The binder covers a patch of strands, flanked by helical stretches and loops, on a Rab family GTPase from Neomegalonema. The patch is largely hydrophobic, with lysines and arginines around it.

Target sequence: MKTHKICVLGDFGVGKTSLIRRYVFNAFAQDYHATLGVNLYKYEDEILFEEEPLRLRFMIWDVEGAAEPGPHAERYVIGASGALIVGDATRATALRTVSAYAEMFEEQAPGRPFALAFNKADLVAAPDARERLGLPDLEDRFGVEPLLTSALTGAGVREAFRKLGTQVLAYGL

Starting binder, 70 residues: MNLKEFKIVEELLADDAVKVGELLKKEYEELKAKGDEKEIKKLKKKAEKSGKFFKEMFDLLYEQYENDNK

Here is the predicted structure of the unmutated complex.
């Protein structure tokens, strides 16, 4: 079983903490010590990798949100095997903020994988939501299909973390 | 994770542990001033669990470093 540091990045109020707690605690194998007022969690998951179940362990840093990535986020991403970058699907600025965090992560951790999640998708559910949010442009720019998530309903949450986990496993070979 | 990165992550983890310790100390002083012995007992249990959590996190960090440098 392999252990990996991952960071969760994004603006204030996008639901990063709620998304992490939905993933970590909804699985019932929770270490509730992660809720002791710290921005740090651990979680073991089993991911289907090349059709084989592989166990992996996440050390998850919930990085304090900011409208733009800065020295704080740059420090916290050091040594990360990957990152989950979270935007708020209801915000006009979501595309630009997610792009800025992805660019920062590429600079600070070159070649390491990341996943993109647009949270609060329950509030913007429509057939054209992906186009309205500019998700194809992000996919073209970064080579990663952005996911729609809702910490409220649980939709897409496990998928986002497991997609990141699959990428982290593939990167480490 | 190389050695340079490991040292930085170790420092980040230690900083988080210090912050939690400071929050627990502040809560203890407030509860002590109120004489709320039931809540003080809960806080001590929380502090013990916090210490165990950070020990486990350091162990996991060392494990990742070793695995990444095989």
């Amino acid at each position: 079983m392999k252990t990996h540091k991952i960071c969760v990045l994004g603006d204030f109020g996008v639901g990063k903490t709620s998304l992490i707690r939905r993933y970590v605690f909804n699985a019932f194998a929770q270490d509730y010590h992660a809720t002791l007022g710290v921005n740090l969690y651990k979680y073991e998951d089993e991911i289907l990798f090349e059709e084989e179940p592989l166990r992996l362990r996440f050390m998850i840093w919930d990085v304090e949100g900011a409208a733009e990535p800065g020295p704080h986020a740059e420090r916290y991403v050091i040594g990360a095997s990957g990152a989950l970058i979270v935007g708020d699907a209801t915000r006009a600025t979501a595309l630009r903020t997610v792009s800025a965090y992805a660019e920062m992560f590429e600079e600070q951790a070159p070649g390491r994988p990341f996943a993109l999640a647009f949270n609060k998708a329950d509030l913007v559910a429509a057939p054209d939501a992906r186009e309205r949010l500019g998700l194809p442009d992000l996919e073209d720019r970064f080579g990663v299909e952005p996911l729609l998530t809702s910490a409220l309903t649980g939709a897409g949450v496990r998928e986002a973390f497991r997609k990141l986990g699959t990428q982290v496993l593939a990167y480490g070979l | 994770m190389n050695l340079k990165e490991f040292k930085i992550v170790e420092e980040l983890l230690a900083d988080d542990a210090v912050k939690v310790g400071e929050l627990l100390k502040k809560e203890y002083e407030e509860l002590k001033a109120k004489g709320d012995e039931k809540e003080i007992k809960k806080l001590k249990k929380k502090a013990e669990k916090s210490g165990k959590f950070f020990k486990e996190m350091f162990d996991l960090l060392y494990e990742q470093y070793e695995n990444d440098n095989k």

The binder's first helix lies against target W61, R75, Y76 and I78, and its second crosses target L40, K42, M59 and T3. All structures and effects on binding here are predictions, not measurements, and may be mistaken. Each mutant is built on and compared with the reference, the best design so far. Replacements are always in the binder.

Q: F53, in the second helix, rests on target L40 and K42. What does F53→M do?

A: The mutant underperforms in silico. The binder shifts, M53 meets target Q30, H33, V38 and N39 instead, and binder V9 leaves target K5 and W61. A flexible chain may anchor the helix less well than the phenyl ring.

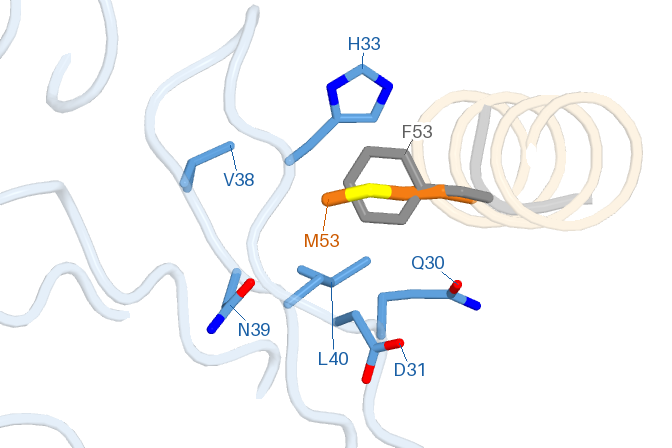
F53→M near target Q30, H33, V38 and N39, with the old binder overlaid on the new pose (old side chain gray, new orange, target residues blue). In every panel, a dashed line is a polar contact in that particular model; the discussion ignores those that don't recur across predictions.

Q: Binder E56 forms a salt bridge with target K42, which F53 also touches. What about F53→T with E56→Q?

A: In silico, this pair underperforms badly. No reliable placement of the binder emerges. A ring and a charge vanish together, and either loss could be responsible.

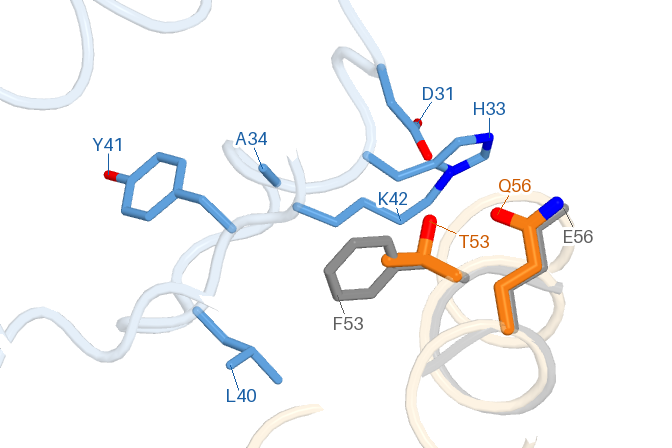
F53→T and E56→Q, overlaid on the reference pose near target L40, Y41 and K42.

Q: Binder L12 lies on target R75 and Y76. Binder Q64 touches target T3, H4 and M59, and hydrogen-bonds to S81 and the K5 backbone. How do L12→I and Q64→M fare?

A: Together they underperform in silico. I12 adds target W61, while M64 touches T3, H4 and K5 without hydrogen bonds. Binder F53 and M57 lose target K42. This mutant alone cannot tell us which replacement is at fault.

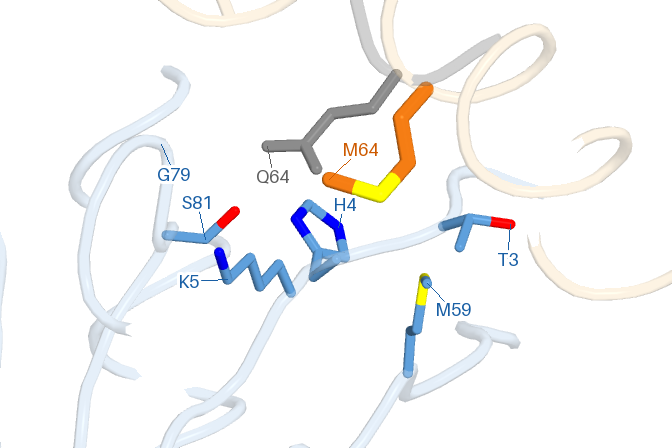
Q64→M beside target T3, H4, K5, M59 and S81.

Q: L13, in the first helix, sits against target W61, and E56 pairs with target K42. What follows from L13→Q and E56→G?

A: The mutant underperforms by a wide margin in silico. Its position on the target becomes uncertain. Glutamine makes a hydrophobic contact polar, while glycine removes the salt bridge and tends to loosen helices; both could contribute.

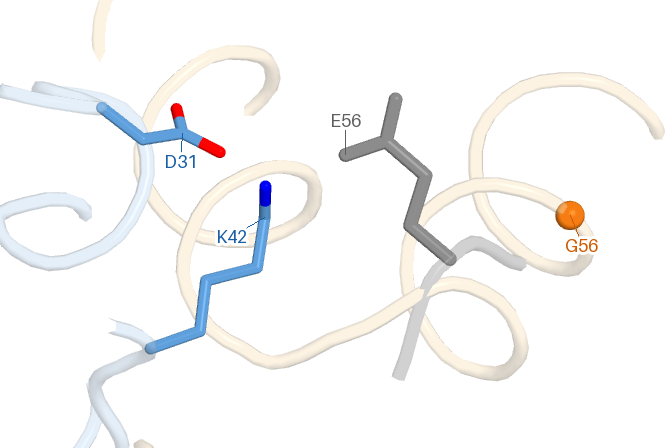
E56→G, overlaid on the reference pose near target D31 and K42.

Q: In the second helix, S50 grazes target L36, and L60 lies among target T3, K42, R57 and M59. What of S50→V with L60→D?

A: The computed result is a tie, so the reference stays. V50 only brushes target Y32. D60 keeps most of leucine's neighbours and forms salt bridges with target K42 and R57, which may repay the lost hydrophobic surface.

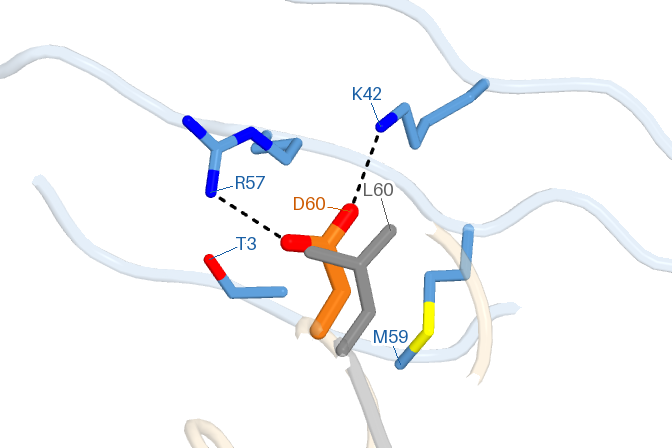
L60→D among target T3, K42, R57 and M59.

Q: Q64 reaches target T3, H4, K5, M59 and S81. How does Q64→V compare?

A: Valine underperforms in silico. It keeps only target T3 and H4, the binder shifts, and binder F53 and E56 lose target K42. A short, branched side chain probably suits this helical position poorly.

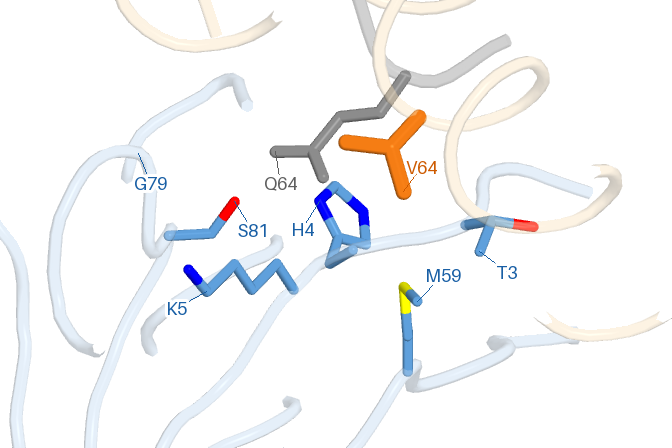
Q64→V near target T3, H4, K5, M59 and S81.

Q: Return to F53, on target L40 and K42. What happens with F53→W?

A: We see it underperform severely in silico. W53 touches only target H33, and binder Q64 loses target M59. The larger ring apparently cannot settle where phenylalanine does.

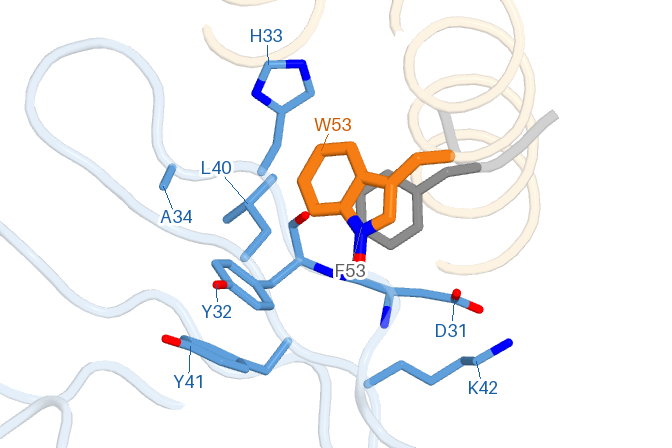
F53→W near target H33, L40 and K42.

Q: Q64 hydrogen-bonds to target S81 and the K5 backbone. What does Q64→M do alone?

A: It outperforms in silico and becomes the reference. M64 touches just target T3 and H4, and several contacts elsewhere disappear, so the contacts do not explain the gain. Methionine's long, unbranched shape may suit the helix. The earlier setback with L12→I now points toward isoleucine, at least in that combination.

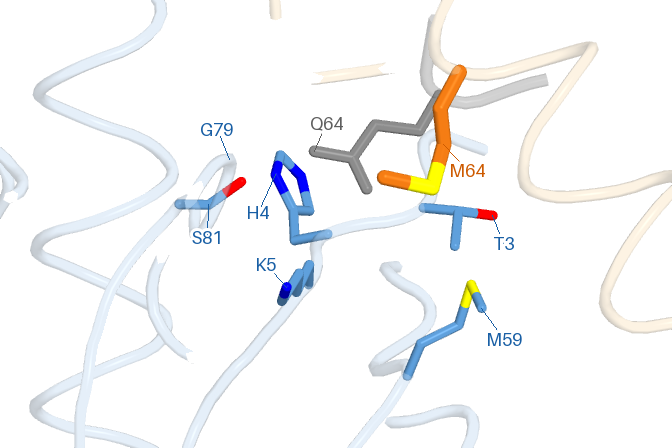
Q64→M near target T3, H4, K5, M59 and S81.

Q: Binder L13 touches target W61, and F54, in the second helix, touches target V38. What about L13→F with F54→Y?

A: This mutant heavily underperforms the reference in silico. F13 spreads over target L36, L40, M59 and W61, but Y54 hardly reaches the target. The binder shifts, breaking the salt bridge between its E11 and target R75. Added bulk at either position may displace the helices.

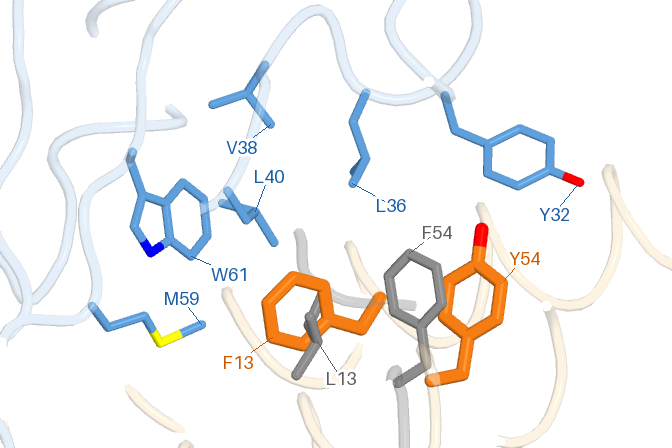
L13→F and F54→Y near target Y32, L36, V38, L40, M59 and W61.

Q: S50 only skims target L36. What comes of S50→A?

A: In silico, it matches the reference without displacing it. A50 makes no lasting contact with the target, suggesting that the serine contributes little.

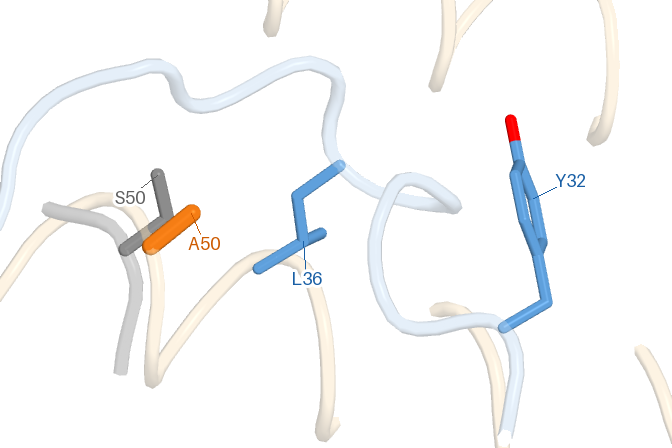
S50→A near target Y32 and L36.

Q: E56 pairs with target K42, and neighbouring M57 rests on target L40, K42 and M59. How do E56→R and M57→Q fare?

A: They underperform drastically in silico. The model finds no dependable arrangement for the complex. Arginine may repel target K42, and glutamine may suit the hydrophobic strand surface poorly, but these effects are not separated.

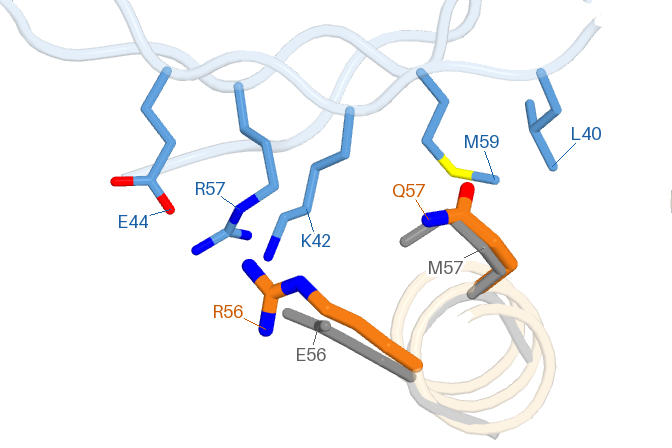
E56→R and M57→Q, overlaid on the reference pose near target L40, K42, R57 and M59.

Q: L12 lies on target R75 and Y76, while S50 grazes target L36. What about L12→Q and S50→F?

A: The mutant comes out level in silico and is not kept. Q12 retains target Y76 and hydrogen-bonds to K5 and the R75 backbone, while F50 reaches target V38. These new contacts may offset the loss of leucine.

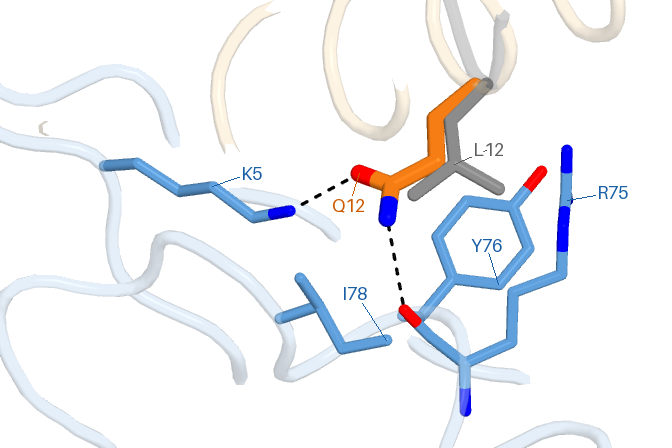
L12→Q beside target K5, R75, Y76 and I78.

Q: M1, at the binder's tip, lightly touches target G79. What does M1→H do?

A: Histidine underperforms in silico. It hydrogen-bonds to target R112 and the G79 backbone, while binder E56 loses its packing against target K42. Bonds at an exposed chain end may be worth little, since water can make them too.

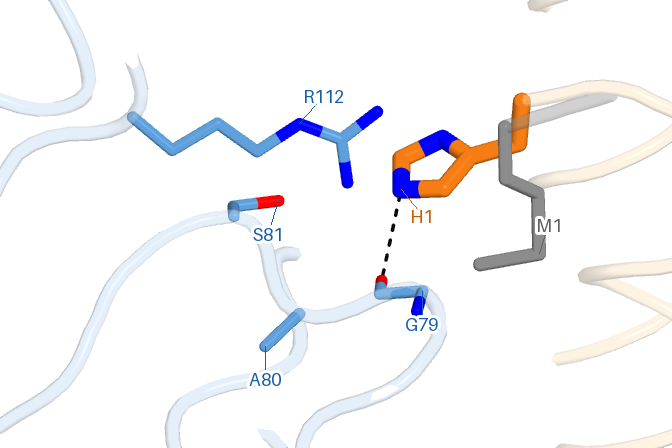
M1→H near target G79, S81 and R112.

Q: L61, in the second helix, has no consistent target contact. What about L61→A?

A: Performance in silico is essentially unchanged, and the reference stands. A61 brushes target M59, which binder M64 now also touches. The leucine seems dispensable here.

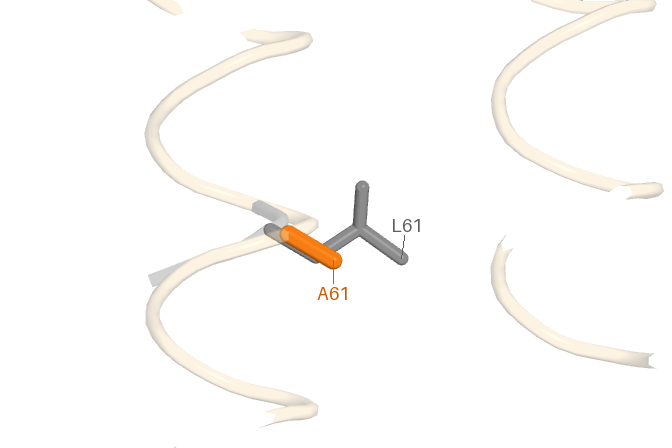
L61→A, with no target residue close enough to be drawn.

Q: D16, in the first helix, hydrogen-bonds to target W61 and Y76, and M64 touches target T3 and H4. What follows from D16→L with M64→Q?

A: The pair outperforms in silico, and both replacements are kept. The binder shifts, and L16 nestles among target L36, V38, L40 and W61. Q64 regains its hydrogen bonds to target S81 and the K5 backbone. Leucine probably suits this hydrophobic cluster better than a charge that is costly to bury.

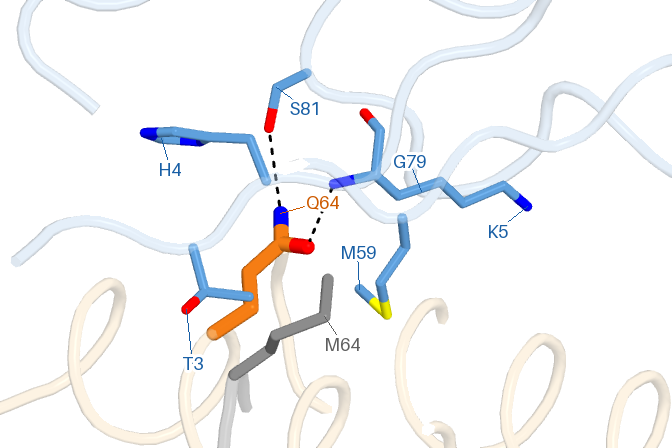
M64→Q beside target T3, H4, K5, M59 and S81.

That mutant is the overall best: MNLKEFKIVEELLADLAVKVGELLKKEYEELKAKGDEKEIKKLKKKAEKSGKFFKEMFDLLYEQYENDNK

With Q64 restored, it differs from the start only by D16→L. That single replacement therefore accounts for its large predicted advantage over the start, and its interface is modelled with confidence.

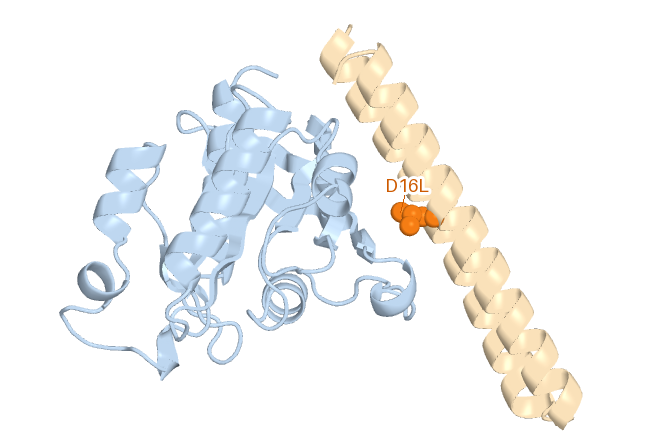
The final complex, with the target pale blue, the binder pale orange and the side chain that differs from the start as orange spheres.

So what does this target want? The predictions favor a hydrophobic centre: leucine at binder position 16 against target L36, V38, L40 and W61, with V9, L12 and L13 also on W61. They favor phenylalanine at binder 53 over methionine or tryptophan, with binder M57 covering target L40 and M59. Binder 64 suits a long, unbranched side chain, glutamine or methionine, rather than valine.

Around that centre, the best design pairs binder E5, E56 and E63 with target R112, K42 and R57, respectively. Every mutant lacking E56 loses a reliable pose, although each also carries a second replacement. Binder positions 50 and 61 appear tolerant. The predictions argue against leaving aspartate on the hydrophobic cluster, enlarging binder 13 and 54 together, or counting on extra hydrogen bonds at the binder's tip.